# Side-chain recognition between a minibinder and an Acinetobacter phage tail assembly protein

Target, the phage tail assembly protein: MTIKKDYIQEEAGTNQITLSRAYGGIGEISMREPTVQDLLSAELQAKGKSDAEQEITMFANLCEITPDFIKSLGLKDYKRIQESYRLFTE

Starting minibinder, 92 residues: SLEELEAILEVLRITQEELIREIKAILKHELQNNPKLVKEVEKLENAKAFKAFYEKHKGLLSDEVQYVVKKAIERLMRVEKAMKAVIAAINS

Here is the predicted structure of the unmutated complex.
Amino acid sequence: MTIKKDYIQEEAGTNQITLSRAYGGIGEISMREPTVQDLLSAELQAKGKSDAEQEITMFANLCEITPDFIKSLGLKDYKRIQESYRLFTE
Amino acid sequence: SLEELEAILEVLRITQEELIREIKAILKHELQNNPKLVKEVEKLENAKAFKAFYEKHKGLLSDEVQYVVKKAIERLMRVEKAMKAVIAAINS
């Protein structure tokens, strides 16, 4: 069942994601719409790394944040990023 | 713990659905001038089905799309395997 969440707001073609808490002073991130080129770029950047590292790289590029920031998130907030991505690809 | 296994399974389920939608979106965009193939793509629901479709039709895809789709199918296959293992652990 797909339910729109109050922590994601569409704004000017992007998704604004409110995190459940702040990480290093960051409590909100913005995700742009993914393209096929974004998938190619993430694959090349993560060549030879794990499947998780490929997804983390793609999300980092889409949100203009570091892979290390994404790795630091609790699972609850990682799922919020996944949900934002899902809304673009439904 | 059971709680940890269920949390892992939920992340894997979301990832599985992401990959299915990604592969469909890429294939439909690439094959948009062939409505019969677009219709076939909409029916594909698992790594085995995508792999069979890919092997049959990959000559219609650009080199970059072939690479990306192949990698996404491989990831979907690994996610499906991980989900089966986690489900088995939950039910043991």

The site on the target was mostly helical. It offered a nonpolar patch (Val36, Leu39, Leu40, Leu44, Met58), a set of acids (Glu43, Asp51, Glu55), and a stretch bearing Lys79, Gln82, Tyr85, Arg86 and Thr89. Helix 1 of the binder lay along that stretch and reached the nonpolar patch, while helix 4 ran from the patch to the acids.

Nothing was tested at the bench: all structures and effects on binding were computed. Each candidate was made from the best design so far, called the baseline, and compared with it.

## R21S

R21S was predicted to make the binder far looser than the starting baseline. Arg21, on binder helix 1, had rested against target Arg86, Thr89 and Glu90 and hydrogen-bonded to Thr89. Serine removed a positive charge near Arg86 but was probably too short to reach these partners. The complex could not be modelled reliably, so its new contacts were unknown.

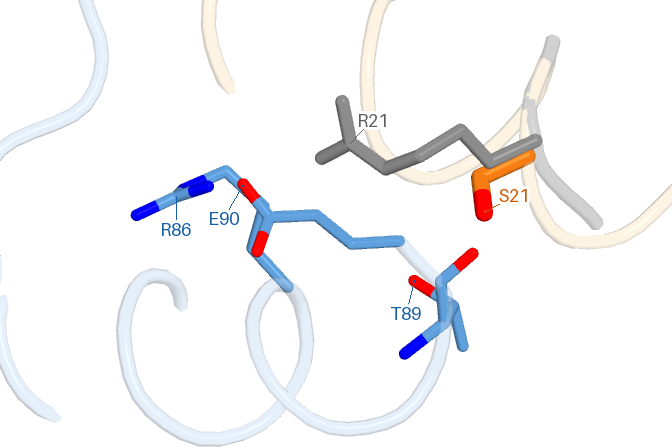
R21S overlaid on the baseline pose, with the old side chain gray, the new one orange, and target Arg86, Thr89 and Glu90 blue. These views use one predicted model apiece and draw its polar contacts as dashes; the text follows the consensus of the predictions, so the two can differ.

## I14L + E64W

On evaluation, I14L + E64W was expected to bind far more weakly than the baseline. Binder Ile14 had lain against target Lys79 and Gln82, whereas Glu64, on helix 4, had only grazed target Leu40. No dependable binding arrangement emerged, and the loss could not be assigned to either the altered branching or the bulky indole.

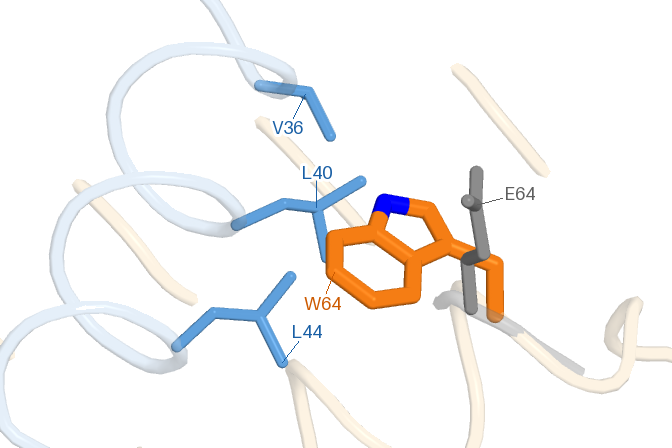
E64W overlaid on the baseline pose, near target Val36, Leu40 and Leu44.

## E64Y + R75H

With E64Y + R75H, the prediction was a much poorer binder. Arg75 of helix 4 had formed a salt bridge with target Glu43 and touched Asp51 and Gln54. Histidine, shorter and mostly neutral, would plausibly serve that acidic region badly, but the pose was uncertain and the tyrosine may have contributed.

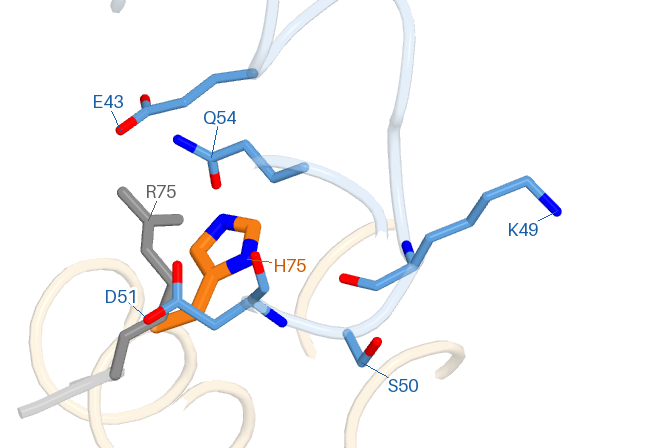
R75H beside target Glu43, Asp51 and Gln54.

## E18V

E18V seemed to help modelled binding greatly, and it became the baseline. Glu18 of helix 1 had leaned on target Tyr85 while holding its negative charge near target Glu55. Valine kept the Tyr85 contact and added one with Arg86. Elsewhere, binder Ile14 reached target Arg86 as binder Arg21 moved away from it. The gain probably came from replacing a repelled carboxylate with a nonpolar group suited to an aromatic neighbour.

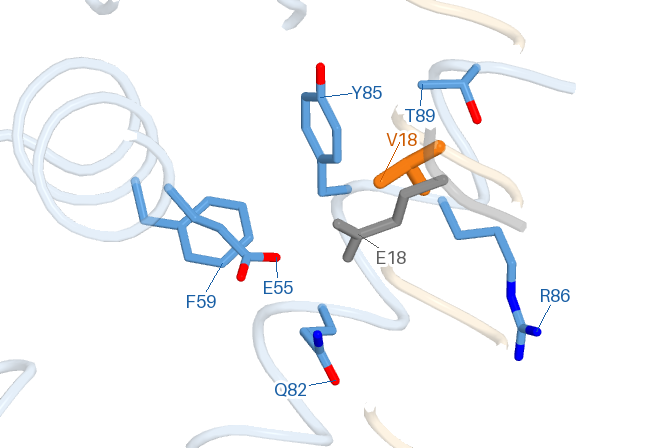
E18V among target Glu55, Phe59, Tyr85 and Arg86.

## V18G

V18G was computed to loosen binding greatly relative to the new baseline. Binder Val18 had fitted against target Tyr85 and Arg86, but glycine made no lasting contact. Avoiding the negative charge was apparently not enough: the position seemed to need a side chain for packing, and glycine may also have destabilised the helix.

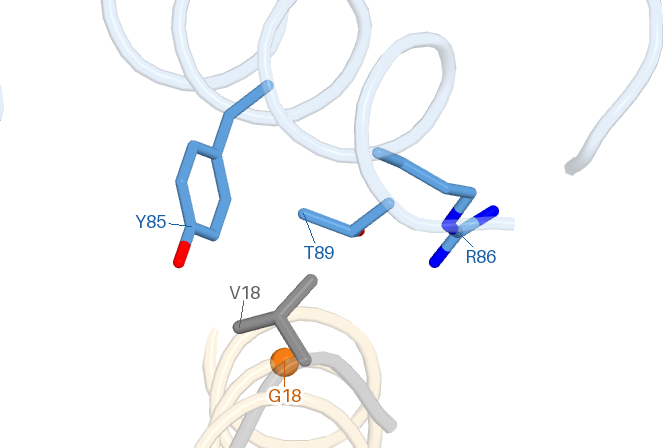
V18G facing target Tyr85, Arg86 and Thr89.

## E22N

The E22N candidate was predicted to bind about as strongly as the baseline, which kept Glu22. On helix 1, asparagine reproduced the glutamate's packing against target Leu39 and Tyr85 and its hydrogen bond to Tyr85. The negative charge therefore appeared dispensable when those interactions survived.

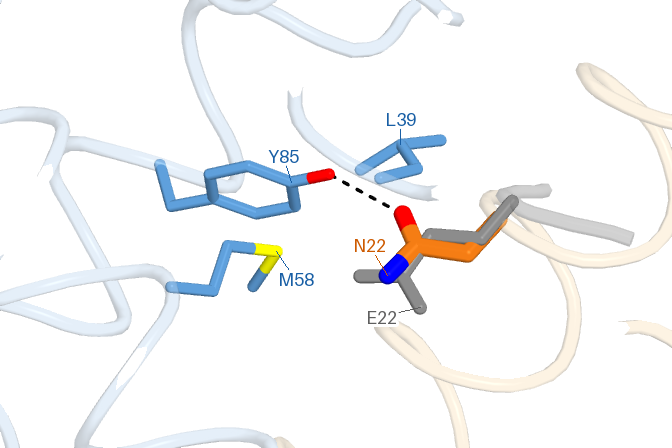
E22N with target Leu39, Met58 and Tyr85.

## V18L

V18L left the binder on par with the baseline in predicted affinity, and valine was retained. Leucine met the same target residues, Tyr85 and Arg86, suggesting that the position had room for a somewhat larger aliphatic group but gained nothing from it.

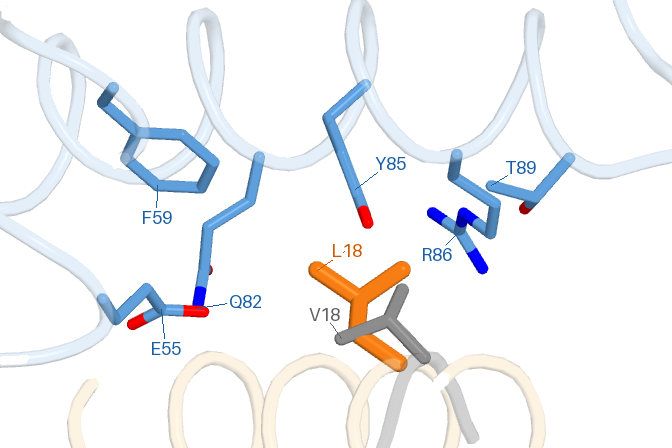
V18L near target Phe59, Tyr85 and Arg86.

## R75K

R75K appeared to hurt computed binding. The binder's lysine preserved the salt bridge to target Glu43, the contact with Asp51 and a hydrogen bond to Gln54, but no longer packed against Gln54. Since the charge was unchanged, arginine's broad, flat guanidinium group probably engaged the three partners better than a single ammonium group could.

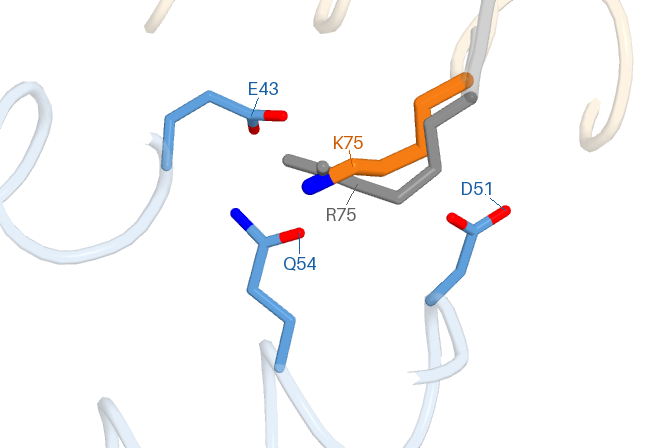
R75K opposite target Glu43, Asp51 and Gln54.

## R21I

R21I was expected to make a looser binder than the baseline. Isoleucine still touched target Thr89 but gave up arginine's hydrogen bond to it and the contact with Glu90. Together with the serine result, this suggested that binder position 21 benefited from both length and a polar tip.

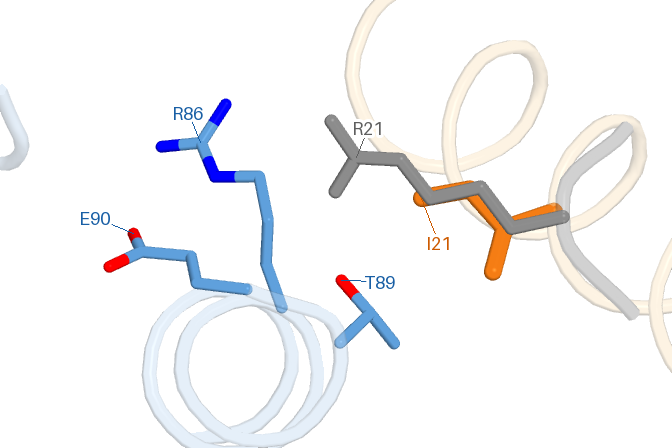
R21I alongside target Arg86, Thr89 and Glu90.

## E22Q + A25V

When modelled, E22Q + A25V bound far more weakly than the baseline. Binder Gln22 touched target Leu39 and Met58, having lost both the packing and the hydrogen bond with Tyr85. A turn further along helix 1, Ala25 had only brushed target Val36, while valine pressed on Leu39. Separation from Tyr85 was a plausible cause, although neither edit was tried alone.

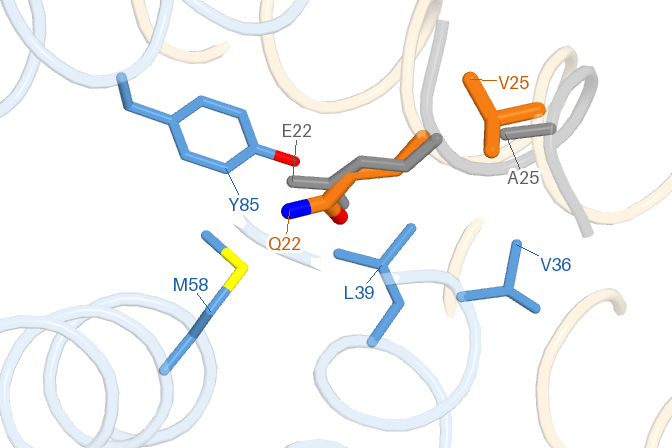
E22Q + A25V with target Val36, Leu39, Met58 and Tyr85.

## I26F

I26F gave a much poorer binder in the prediction. Ile26 of helix 1 had sat on target Leu39 and Leu40, whereas phenylalanine lay against Val36 and Leu39. Binder His29 lost its own contact with Val36, and binder Arg21 its hydrogen bond to target Thr89. The rigid ring, though nonpolar, may have been too bulky to let the helix seat as before.

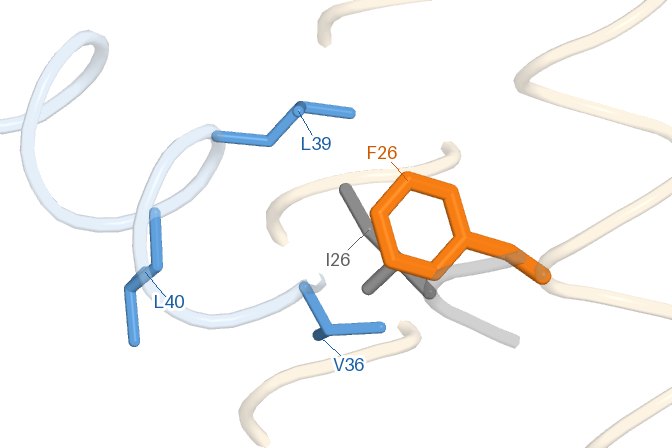
I26F against target Val36, Leu39 and Leu40.

## I14F

I14F seemed to damage predicted binding severely. Binder Ile14 had touched target Lys79, Gln82 and Arg86, and phenylalanine kept only Arg86. The hydrogen bond from binder Thr15 to target Gln82 also disappeared. An aromatic ring probably fitted poorly here, though the lost contacts may have been a symptom of that poor fit more than the cause of the decline.

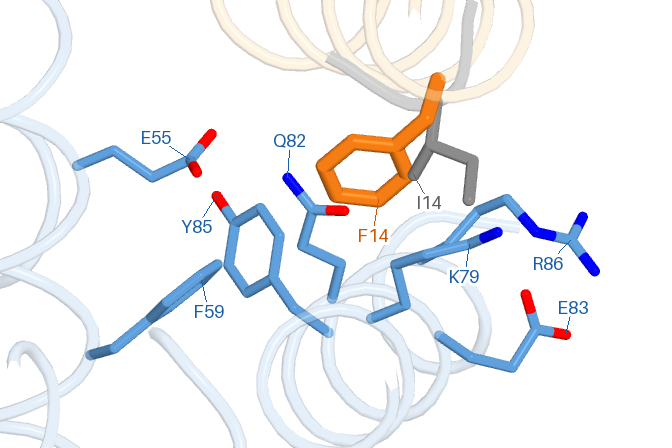
I14F among target Lys79, Gln82 and Arg86.

## E22V

E22V was predicted to leave the binder far looser than the baseline. Valine nestled against target Leu39, Met58 and Tyr85 but could not hydrogen-bond to the tyrosine. Asparagine had kept that bond at no cost, while the glutamine and valine candidates both lacked it and fared badly. The bond thus appeared to matter more than added nonpolar contact.

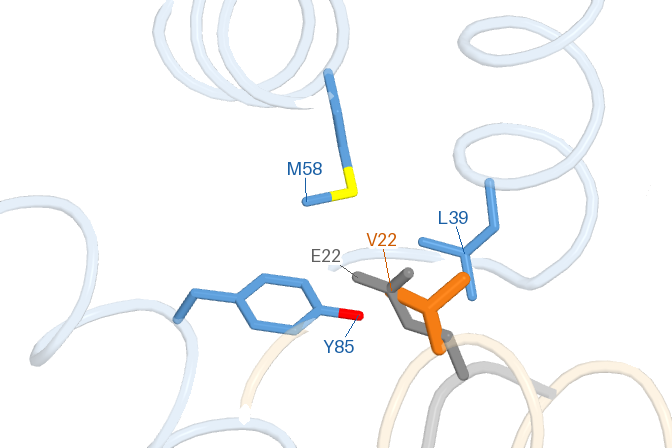
E22V beside target Leu39, Met58 and Tyr85.

## E10D + I14S

The E10D + I14S candidate was computed to bind far more weakly than the baseline. Both edits shortened side chains on helix 1. Asp10 still touched target Lys79 but lost glutamate's salt bridge to it, and Ser14 kept only target Gln82 of isoleucine's three partners. Either the lost charge pairing or the reduced nonpolar surface could have been responsible.

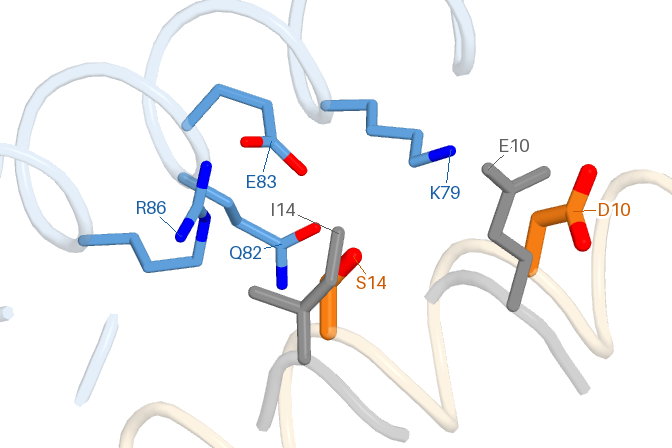
E10D + I14S near target Lys79, Gln82 and Arg86.

## V11D

With V11D, the design was predicted to be a better binder, and it became the baseline. Val11 of helix 1 had rested on target Leu75, whereas aspartate made only glancing contact with Lys79. Binder Val65 gained a contact with target Leu40, and binder Arg75 a salt bridge to target Asp51. Meanwhile binder Ile14 parted from target Lys79 and Gln82, and binder Thr15 lost its hydrogen bond. Attraction to Lys79 may have helped, but the local contact alone did not explain the gain.

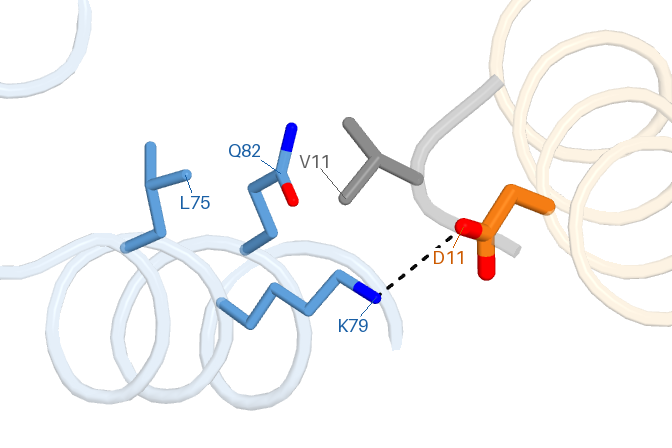
V11D with target Leu75, Lys79 and Gln82.

## T15K + A72K

T15K + A72K appeared to help modelled binding, and both edits were carried forward. Neither binder position had been in steady contact with the target in the baseline. Lys72, on helix 4, now packed against target Glu43 and formed a salt bridge with it, while binder Lys71 lost its contact there. Lys15 only skimmed target Glu55 and Gln82. The new salt bridge offered an explanation, but the two edits were never separated.

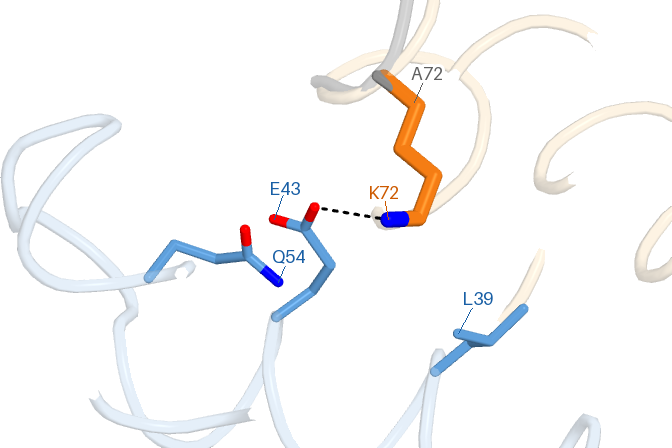
A72K facing target Leu39, Glu43 and Gln54.

## V65A

V65A was expected to make the binder neither tighter nor looser, and the baseline kept valine. On helix 4, packing against target Leu40 dwindled to a marginal touch with alanine, which suggested that this contact contributed little.

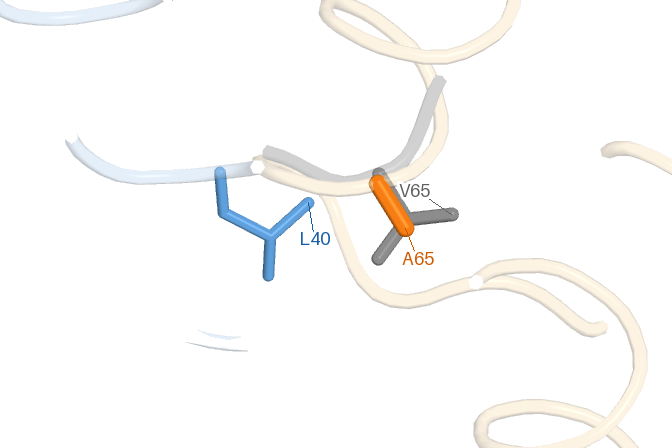
V65A next to target Leu40.

## E64L

On evaluation, E64L was predicted to bind about as strongly as the baseline and was not adopted. Binder Glu64 had lain against target Leu44, and leucine covered both Leu40 and Leu44. The contacts did not explain why this closer chemical match brought no benefit.

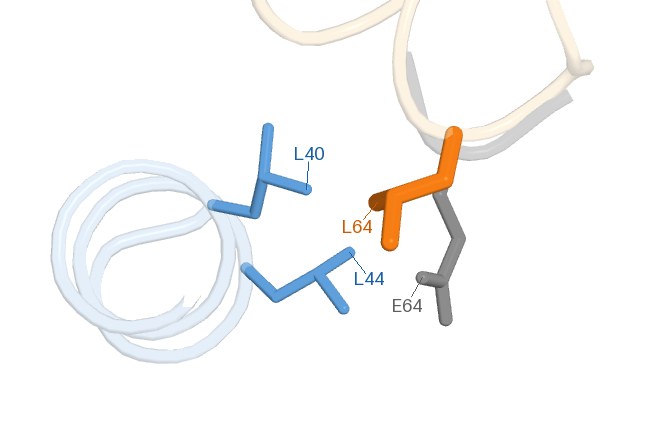
E64L beside target Leu40 and Leu44.

## The resulting design

The best design carried V11D + T15K + E18V + A72K. It was predicted to bind far better than the start, with a confidently modelled interface in which binder Asp11 formed a salt bridge with target Lys79.

Final sequence: SLEELEAILEDLRIKQEVLIREIKAILKHELQNNPKLVKEVEKLENAKAFKAFYEKHKGLLSDEVQYVVKKKIERLMRVEKAMKAVIAAINS

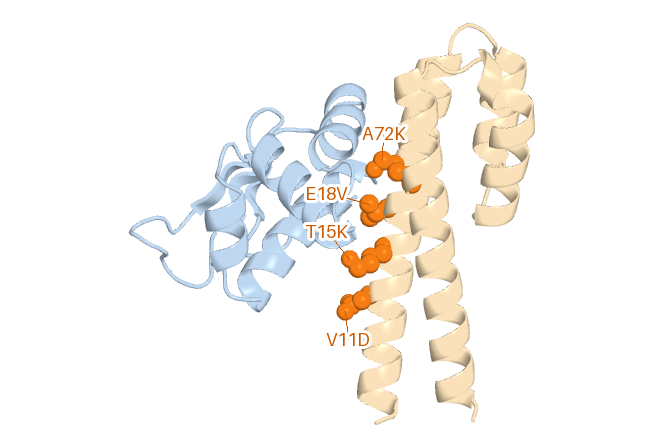
The whole final complex, with the target pale blue, the binder pale orange, and the side chains that differ from the start as orange spheres.

## What the target wanted from a binder

On binder helix 1, the predictions favoured aliphatic side chains of moderate size: isoleucine at 14 against target Arg86, valine or leucine at 18 against Tyr85 and Arg86, and isoleucine at 26 against Leu39 and Leu40. Among these they favoured specific polar groups, namely aspartate at 11 near target Lys79, arginine at 21 reaching Thr89 and Glu90, and glutamate or asparagine at 22 to hydrogen-bond with Tyr85.

On helix 4, they favoured positive charge toward target Glu43 and Asp51, with arginine preferred to lysine at 75. Lysine at 72 was favoured in combination with lysine at 15. Binder Val68 and Arg78 also sat in the interface but were never varied, while positions 64 and 65 tolerated leucine and alanine, respectively, without gain.

The predictions argued against an acid or glycine at binder position 18, phenylalanine at 14 or 26, serine or isoleucine at 21, and trading the hydrogen bond at 22 for nonpolar contact.